# Design review: an antibody Fv against the formate dehydrogenase delta subunit

The target is the delta subunit of formate dehydrogenase from Neptunomonas, or possibly one domain of it. The site is a largely helical surface that mixes aromatic side chains with acidic and basic ones.

Target sequence: MSHSQLDQLIIMANQIADNNHLDTDAESVEFIATHIKKFWARSMKEELIAYAKEGGDKLNVLATQAVMVLSEQYTSRST

Starting Fv: VH: QVQLVQSGAEVKKPGASVKVSCKASGYTFTIRLTHWVRQAPGQGLEWMGYIYVREGIIKYNEKFKGKATMTSDTSASTAYMELSSLRSDDTAVYYCAREGKSGIGNDYWGQGTTVTVSS VL: DIVMTQSPSTLSASVGDRVTITCKASQSVYDDLAWYQQKPGKAPKLLISDATSLLSGVPSRFSGSGSGTEFTLTISSLQPDDFATYFCQQDYDNPSTFGQGTKLEIK

Co-folded model of the target and the binder:
């Protein structure tokens, strides 16, 4: 994968998070996770999840929480 | 407590219109997708489309474009579906449903609204 | 449109039986498949999301398996409450589509 592709995904996830501070952090996290799940290609989701699992340093707090929610959903499938 | 409550049964003549409502409670209506699904008598389920208020997205099954119009009233946490130019084969139960968190499957459903079109 | 074909269309079984219902997609839907139970006069009830993930409150005798084009719903030991119609649904591609249904009846 190219650095520019992953950097784009990080920027997009952070922008979604920055633009969607709802009444509670829990609601914000739910929205961000739903948006990514619904509208991002499978390969994009997998790439961002892998990045977050390896540290995810460039993701902001809400984006990190949302990506970890997605990660849990995909992990439960493997069992 | 998550709940979707739909408007009551309707009996219509061919050529008329009907507007079905779906009031959501117990969750933030705007950040979850609301789907519409119909079921003709004795038949299976047919996906009609969804509305996603936060993102301003409305998606239709192409089969129902021109027949169905989906709208919402955010202040009332209510989704609407209007069916125009009704025909007898529009007779069905119409459901609204909330998309589950995984995005695959609808975890809460309204009770259904029976629309009967007869001359 | 992705056609979802369920088999069998009608299944007769007894309490305590193990039953399987199959759903086949006309093209890969990966694991973007849901299973529903519907009783007469009621809305569908979601049993399984993402092909295999059992919803909270659904009895553990229900399980889902498969990916790609072929999926199976299994009820390991039928109970009286399980006599209903079952539908699969793909939500991989627009329009989302349902199988035609499998009616599970008392033998």
């Amino acid at each position: 994968m190219s650095h520019s592709q992953l950097d784009q995904l990080i920027i997009m996830a952070n922008q979604i998070a920055d633009n969607n501070h709802l009444d509670t952090d829990a609601e914000s996290v739910e929205f961000i996770a739903t948006h990514i799940k619904k509208f991002w290609a499978r390969s994009m989701k997998e790439e961002l999840i892998a990045y977050a699992k390896e540290g995810g340093d460039k993701l902001n707090v809400l984006a990190t929480q949302a990506v970890m929610v997605l990660s849990e959903q995909y992990t439960s499938r493997s069992t | 407590q998550v709940q979707l409550v739909q408007s009551g049964a309707e009996v219509k003549k061919p050529g008329a219109s009907v507007k079905v409502s779906c009031k959501a409670s117990g969750y933030t209506f705007t950040i979850r997708l609301t789907h519409w699904v119909r079921q003709a008598p004795g038949q299976g389920l047919e996906w009609m489309g969804y509305i996603y208020v936060r993102e301003g997205i409305i998606k239709y099954n192409e089969k129902f474009k021109g027949k169905a119009t989906m709208t919402s009233d955010t202040s009332a946490s209510t989704a609407y579906m209007e069916l125009s130019s009704l025909r007898s084969d529009d007779t069905a139960v119409y459901y609204c449903a909330r998309e589950g968190k995984s995005g695959i499957g609808n975890d809460y459903w309204g009770q259904g609204t029976t629309v009967t079109v007869s001359s | 449109d992705i056609v979802m074909t369920q088999s069998p269309s009608t299944l007769s079984a007894s309490v305590g039986d193990r039953v399987t219902i199959t759903c086949k997609a006309s093209q890969s839907v990966y694991d973007d498949l849901a299973w529903y139970q519907q009783k007469p006069g009621k809305a569908p009830k979601l049993l399984i999301s993402d092909a295999t993930s059992l919803l909270s409150g659904v009895p553990s005798r229900f399980s889902g398996s498969g990916s790609g084009t072929e999926f199976t719903l299994t009820i390991s030991s039928l109970q009286p409450d399980d006599f209903a119609t079952y539908f699969c649904q793909q939500d991989y591609d627009n329009p989302s589509t349902f199988g035609q249904g499998t009616k599970l009846e008392i033998k």

All structures and outcomes here are computed predictions, and none comes from a laboratory measurement. Binder residues carry H: for the heavy chain or L: for the light chain, while target residues have no prefix. Numbering runs sequentially along each chain and follows no antibody scheme.

In the starting model, CDR-H1 faces Glu27 and Glu30, and CDR-H2 covers Phe31, His35 and Phe39. Acidic residues from CDR-H3 and the light chain meet Lys37, Lys38, Arg42 and Arg77. Each candidate is made from, and compared with, the best design so far, called the parent.

## 1. H:K101N

H:Lys101 in CDR-H3 only grazes Glu30, Thr34 and Gln73, and the swap makes it a shorter, neutral amide. The predicted effect is negative, so the parent stays. The candidate cannot be placed reliably on the target, which leaves no contacts to explain the loss.

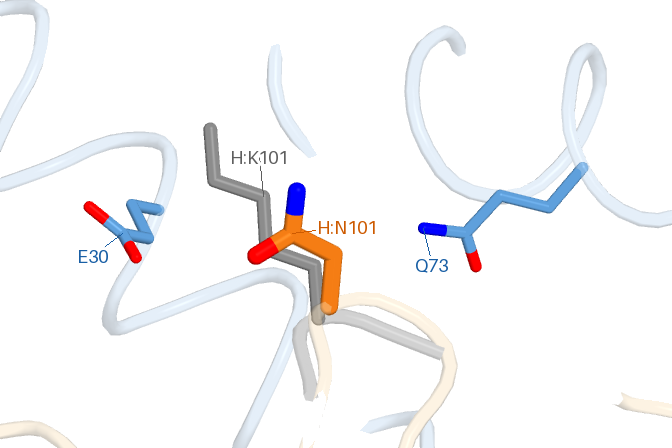
H:K101N beside Glu30 and Gln73, with the old side chain gray, the new one orange and target residues blue. Dashes in these pictures mark polar contacts in a single prediction; the text goes by what most predictions agree on, which may be fewer bonds.

## 2. H:Y52F/H:I57V

In CDR-H2, H:Tyr52 rests against Phe31 and Phe39, and H:Ile57 against Phe39. The swaps remove a hydroxyl and a methyl group, respectively. The modelled interface improves, and this candidate becomes the parent.

H:Phe52 keeps both aromatic partners and adds Thr34, while H:Val57 only brushes Phe39. H:Glu55 now reaches Phe39, and Lys37 trades its salt bridge with L:Asp50 for one with H:Glu99. A less polar ring plausibly suits this hydrophobic patch, though neither swap can be credited alone.

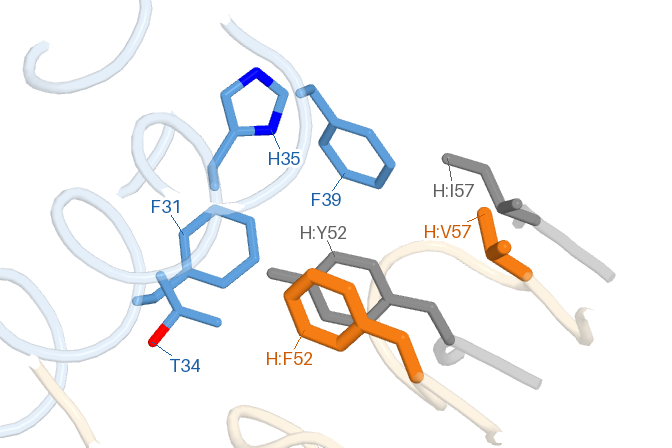
H:Y52F/H:I57V with Phe31, Thr34, His35 and Phe39.

## 3. H:R32Q/L:D32Y

Both swaps neutralize a charge: H:Arg32 in CDR-H1 forms a salt bridge with Glu30, and L:Asp32 in CDR-L1 with Arg42. The candidate underperforms in silico and is dropped.

H:Gln32 hydrogen-bonds to Glu30, and L:Tyr32 lies against Arg42 while bonding to Tyr74. These neutral contacts probably fail to repay the lost ion pairs, even though H:Lys101 now pairs with Glu30.

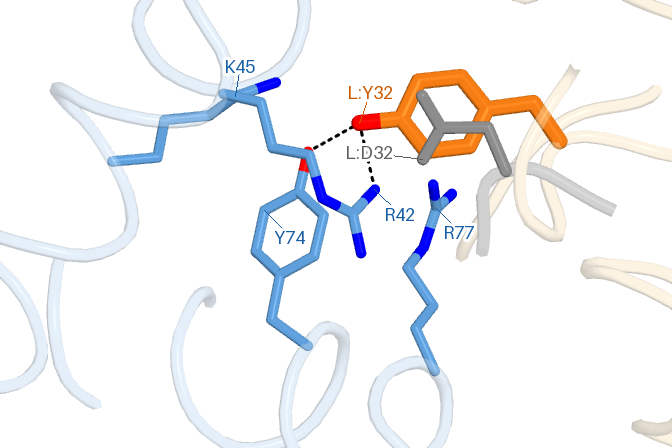
L:D32Y with Arg42, Lys45, Tyr74 and Arg77.

## 4. H:E55F/H:S102L

H:Glu55 in CDR-H2 touches Phe31 and Phe39 and hydrogen-bonds to His35. H:Ser102 in CDR-H3 skims Lys37, Val69, Leu70, Glu72 and Gln73. Making both larger and hydrophobic is predicted to destabilize the complex, and the parent stands.

The Fv docks somewhat differently. H:Phe55 meets His35 without the hydrogen bond, and H:Leu102 contacts Ala33, Val69 and Gln73, its backbone bonding to Thr34 and Lys37. CDR-H1 loses packing against Glu30 and H:Phe52 leaves Thr34, suggesting that the added bulk displaces useful contacts.

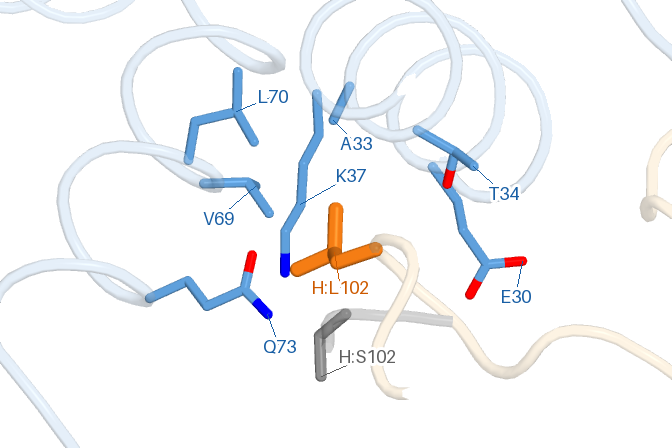
H:S102L near Ala33, Thr34, Lys37, Val69 and Gln73, with the parent superimposed on the new pose.

## 5. H:I104R

H:Ile104 in CDR-H3 has no consistent partner on the target, and here it becomes a long, positively charged arginine. The swap is predicted to stabilize the complex and is carried forward.

H:Arg104 lies against Gln73, H:Ser102 gains hydrogen bonds to Glu30, and Lys37 returns from H:Glu99 to L:Asp50. H:Tyr50 loses touch with Lys38. Arginine's reach and polarity likely suit this polar stretch of helix better than a short, branched hydrocarbon does.

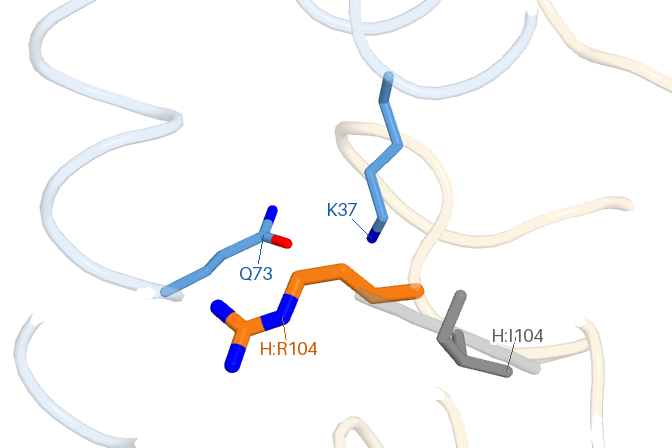
H:I104R with Lys37 and Gln73, the parent overlaid on the new pose.

## 6. H:I31H/H:E55Y

H:Ile31 in CDR-H1 contacts Glu27 and Phe31, while H:Glu55 spans Phe31, His35 and Phe39. Both receive polar aromatic rings. The modelled interface deteriorates sharply, and the pair is discarded.

No dependable docking geometry emerges. Crowding around Phe31 or loss of the His35 bond could be responsible, but there are no contacts to confirm either.

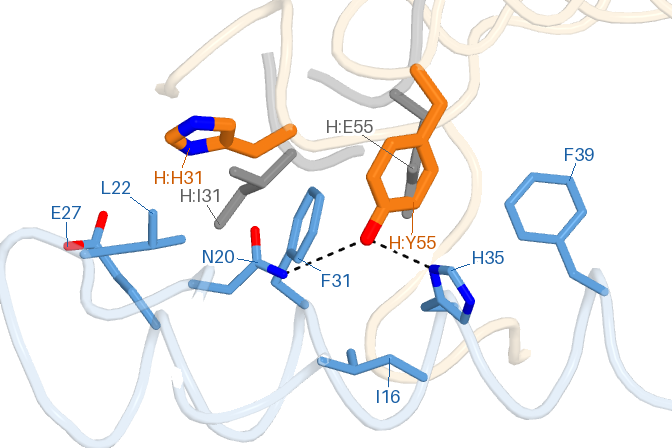
H:I31H/H:E55Y among Leu22, Glu27, Phe31, His35 and Phe39.

## 7. H:S102A

H:Ser102 now bonds to Glu30 and Gln73 through its backbone, and to Glu30 through the hydroxyl that this swap removes. The candidate outperforms the parent in silico and replaces it.

H:Ala102 keeps the backbone bonds, H:Tyr50 regains Lys38, and L:Asp50 comes against Gln73. The hydroxyl thus looks dispensable. A methyl group may fit more easily here, and it costs less to strip of water.

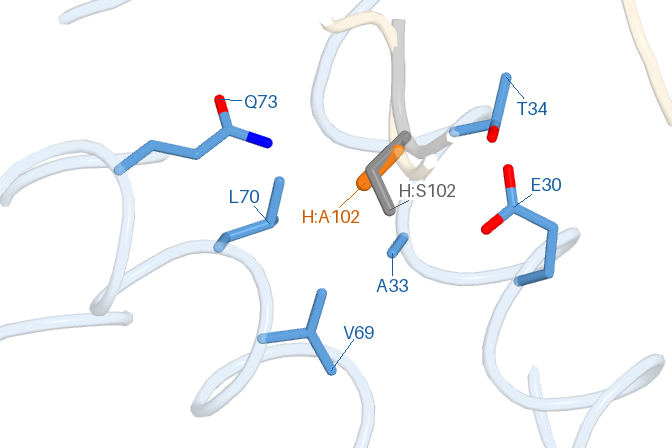
H:S102A with Glu30, Ala33, Thr34, Val69, Leu70 and Gln73.

## 8. H:R54Y/H:E99D

H:Arg54 in CDR-H2 hydrogen-bonds to Asn20 and lies across Leu22 and Phe31. H:Glu99 in CDR-H3 sits against Lys38 in a salt bridge. Together the swaps have a negative predicted effect, and neither is kept.

H:Tyr54 retains the arginine's partners, and H:Asp99 keeps the salt bridge but not the close packing. H:Tyr50 also loses Lys38, H:Ile31 loses Phe31, and H:Glu55 loses Phe39. The shorter acid, the rigid ring or both may loosen the surrounding fit.

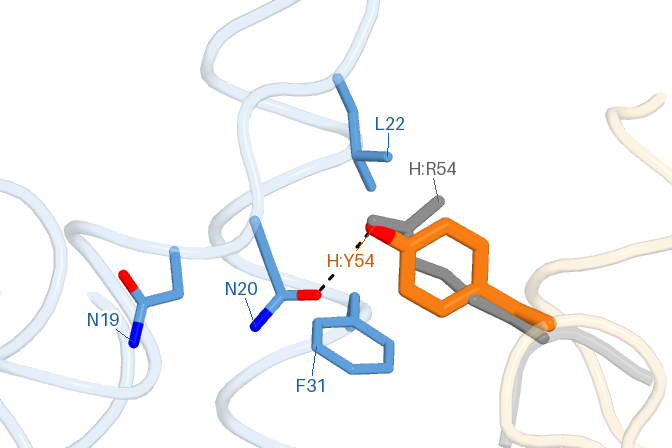
H:R54Y with Asn19, Asn20, Leu22 and Phe31.

## 9. L:D31N/L:D32E

In CDR-L1, L:Asp31 pairs with Arg42 and touches Tyr74 and Arg77, while L:Asp32 is now only at the fringe of Lys37 and Arg42. One acid is neutralized and the other lengthened. The predicted effect is positive, giving a new parent.

L:Glu32 takes over the Arg42 salt bridge, and L:Asn31 hydrogen-bonds to the Gln73 backbone. H:Arg104 gains a bridge to Glu72, while L:Asp50 loses its bridge to Lys37. The swaps may cooperate, with the longer acid reaching Arg42 and freeing its neighbour for the backbone.

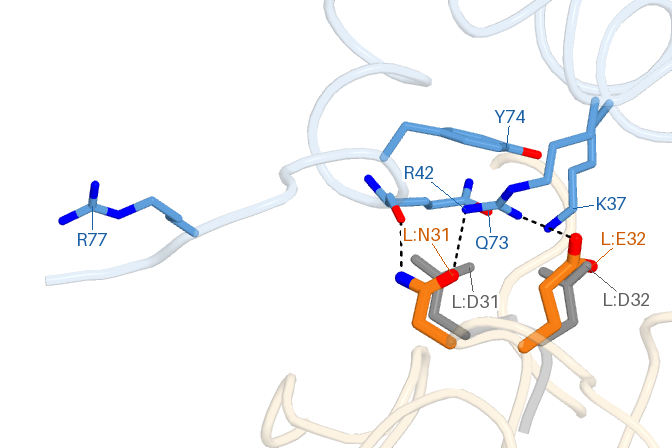
L:D31N/L:D32E with Lys37, Arg42, Gln73, Tyr74 and Arg77.

## 10. H:V53A

This swap trims H:Val53, a CDR-H2 residue with no lasting target contact. The predicted effect is neutral, and the parent is retained. Alanine finds no partner either, so this side chain probably contributes little despite its engaged neighbours.

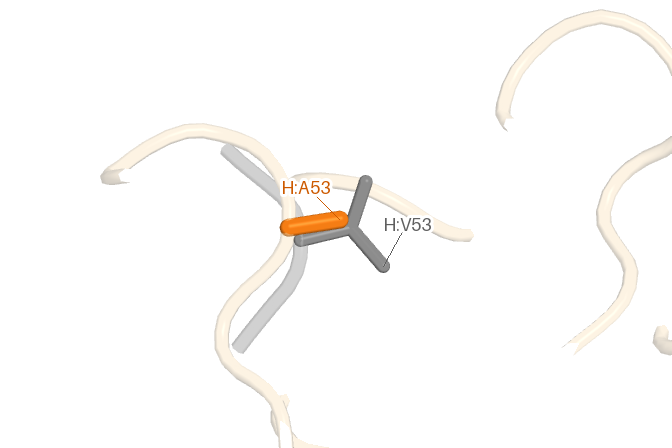
H:V53A, with no target residue near enough to draw.

## 11. L:D91E/L:S96Y

In CDR-L3, L:Asp91 forms a salt bridge with Lys38, and L:Ser96 does not engage the target. With both enlarged, the candidate performs about as well as the parent in silico and is not adopted.

L:Glu91 loses the bridge, L:Tyr96 hydrogen-bonds to Lys38, and H:Glu99 sits less snugly against that lysine. The gain and losses may simply cancel.

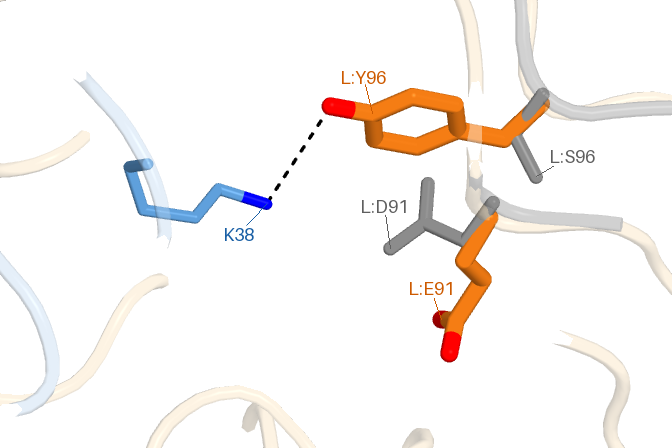
L:D91E/L:S96Y with Lys38.

## 12. L:N94L

L:Asn94 in CDR-L3, which lacks a regular target partner, becomes a hydrophobic leucine. The modelled interface neither improves nor deteriorates, so the parent remains. L:Leu94 is equally unengaged, which likely explains the tolerance. A salt bridge appears between L:Glu32 and Lys37 without evident benefit.

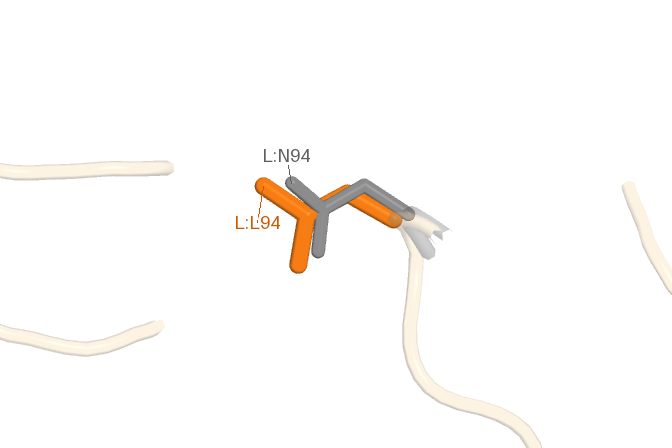
L:N94L, with no target residue within drawing range.

## 13. H:A102N

H:Ala102 holds Glu30 and Gln73 through backbone hydrogen bonds, and asparagine adds both size and polarity. The swap is predicted to destabilize the complex and is left behind.

H:Asn102 reaches Ala33 and Val69 and keeps the Gln73 bond, but the backbone bond to Glu30 disappears, as does the bridge from H:Arg104 to Glu72. As with leucine earlier, a larger side chain seems to gain local contact at the expense of loop placement.

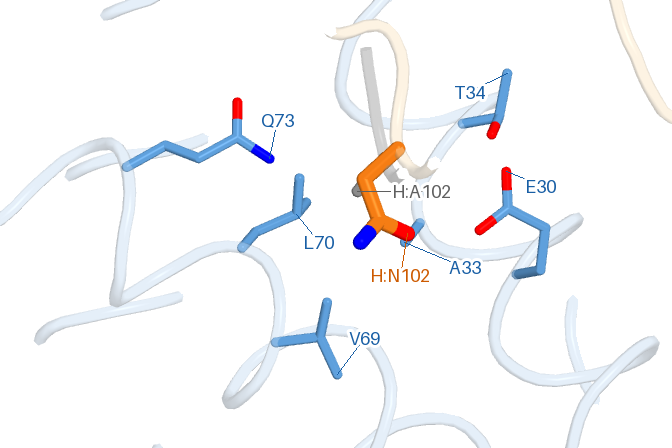
H:A102N with Glu30, Ala33, Thr34, Val69, Leu70 and Gln73.

## 14. H:L33P

H:Leu33 in CDR-H1 leans on Lys38, and proline restricts the backbone at this spot. Predicted stability is essentially unchanged, and leucine stays.

H:Pro33 still touches Lys38, now joined by H:Phe52, while L:Asp91 loses its salt bridge there. The proline ring apparently supplies enough nonpolar surface to stand in for leucine.

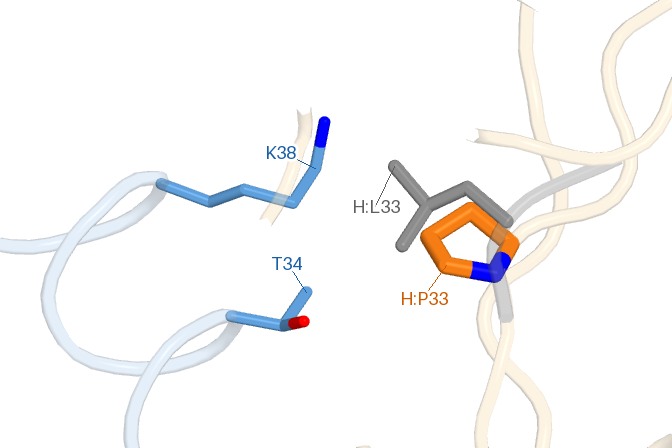
H:L33P with Thr34 and Lys38.

## 15. H:G103Q

H:Gly103 in CDR-H3 makes a backbone hydrogen bond to Lys37, and the swap gives it a long polar side chain. The candidate underperforms badly in silico, so glycine is kept.

The Lys37 bond survives, and H:Glu99 and H:Gly100 also engage that lysine. However, H:Ala102 loses Glu30, and H:Arg104 loses both Glu72 and Gln73. Glycine's small size or backbone freedom probably permits the loop shape that its neighbours need.

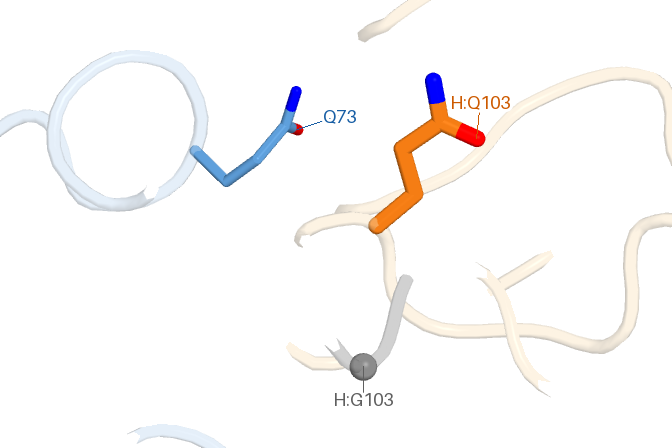
H:G103Q near Gln73, with the parent superimposed on the new pose.

## 16. H:R32K/L:D50M

H:Arg32 lies along Glu30 in a salt bridge, and L:Asp50 in CDR-L2 touches Gln73. The first swap preserves a charge and the second removes one. The modelled interface holds level, and the parent continues.

H:Lys32 and L:Met50 reproduce the old contacts, and L:Glu32 adds a bridge to Lys37. This suggests that either cation can serve Glu30, and that the Gln73 contact needs no acid.

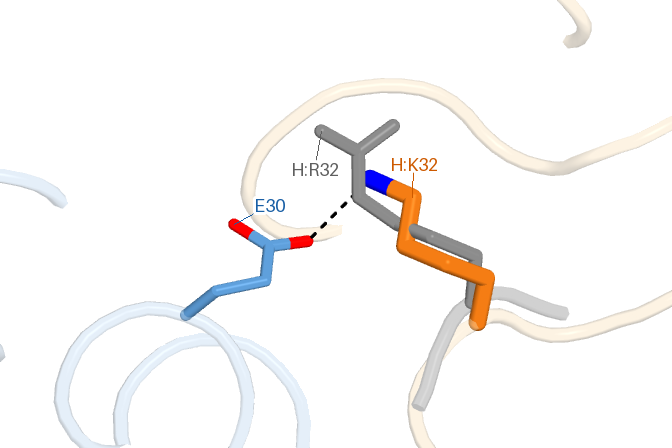
H:R32K with Glu30.

## 17. H:K101S/L:D91E

H:Lys101 makes only glancing contact with Glu30, Val69 and Gln73, while L:Asp91 pairs with Lys38. Shortening the first and lengthening the second has no appreciable predicted effect, and the swaps are not taken up.

H:Ser101 hydrogen-bonds to Glu30, and L:Glu91 again loses Lys38, possibly an even trade. A positive charge at H:101 appears inessential in this parent, so the earlier asparagine result remains unexplained.

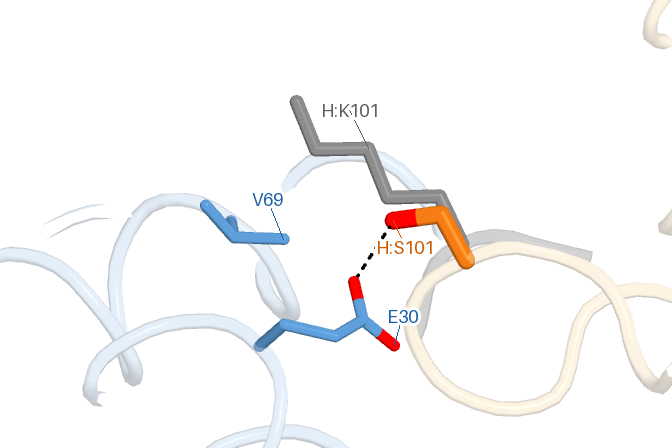
H:K101S with Glu30 and Val69.

## 18. H:E99D/H:A102S

H:Glu99 rests against Lys38 and pairs with its charge, while the H:Ala102 backbone bonds to Glu30 and Gln73. The swaps shorten the acid and restore the hydroxyl. The predicted effect is strongly negative, and the parent stands.

H:Asp99 keeps the salt bridge, but both it and H:Tyr50 lose their packing against Lys38, as in candidate 8. H:Ser102 adds a side-chain bond to Glu30 and gives up Gln73. Serine already trails alanine in candidate 7, and the shorter acid may compound that cost.

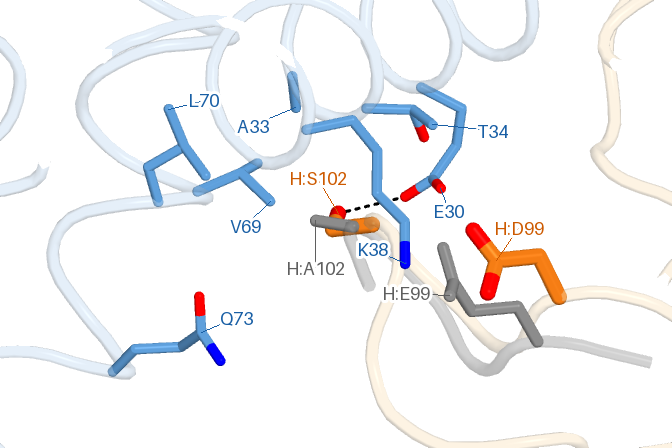
H:E99D/H:A102S with Glu30, Ala33, Thr34, Lys38, Val69 and Gln73.

## The resulting design and what the target favors

Candidate 9 is the best design overall and far outperforms the starting Fv in silico, with a confidently modelled interface. It carries H:Y52F/H:I57V/H:S102A/H:I104R/L:D31N/L:D32E.

Final Fv: VH: QVQLVQSGAEVKKPGASVKVSCKASGYTFTIRLTHWVRQAPGQGLEWMGYIFVREGVIKYNEKFKGKATMTSDTSASTAYMELSSLRSDDTAVYYCAREGKAGRGNDYWGQGTTVTVSS VL: DIVMTQSPSTLSASVGDRVTITCKASQSVYNELAWYQQKPGKAPKLLISDATSLLSGVPSRFSGSGSGTEFTLTISSLQPDDFATYFCQQDYDNPSTFGQGTKLEIK

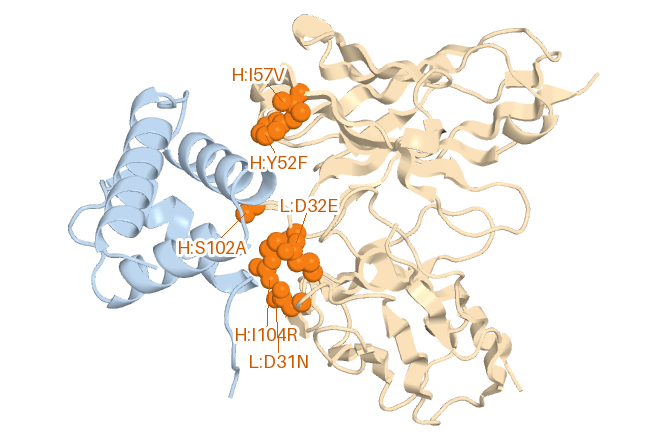
The whole final complex, with the target pale blue, the binder pale orange and side chains that differ from the start as orange spheres.

Over the target's Phe31 and Phe39, the predictions favor nonpolar cover from H:Ile31, H:Phe52 and H:Val57. Beside these belong long polar side chains that both pack and hydrogen-bond: H:Arg54 toward Asn20 and H:Glu55 toward His35.

At the charged residues, they favor opposite charges of suitable reach: arginine or lysine at H:32 for Glu30, glutamate at H:99 for Lys38, and glutamate at L:32 for Arg42, with L:Asn31 bonding to the Gln73 backbone. Much of this rests on paired swaps, so individual contributions are uncertain.

The clearest single-swap evidence lies in CDR-H3, where the models prefer alanine at H:102, glycine at H:103 and arginine at H:104. The small residues present their backbone to Glu30, Lys37 and Gln73, and the arginine extends to Glu72 and Gln73. By contrast, H:33, H:53, L:50 and L:94 tolerate the swaps tried without gain.

The predictions argue against enlarging H:102 or H:103, and against asparagine at H:101. More tentatively, they disfavor aromatic rings at H:55, aspartate at H:99, and neutralizing H:32 and L:32 together. On this surface, they favor preserving the fit of neighbouring residues over adding contacts with a bulkier side chain.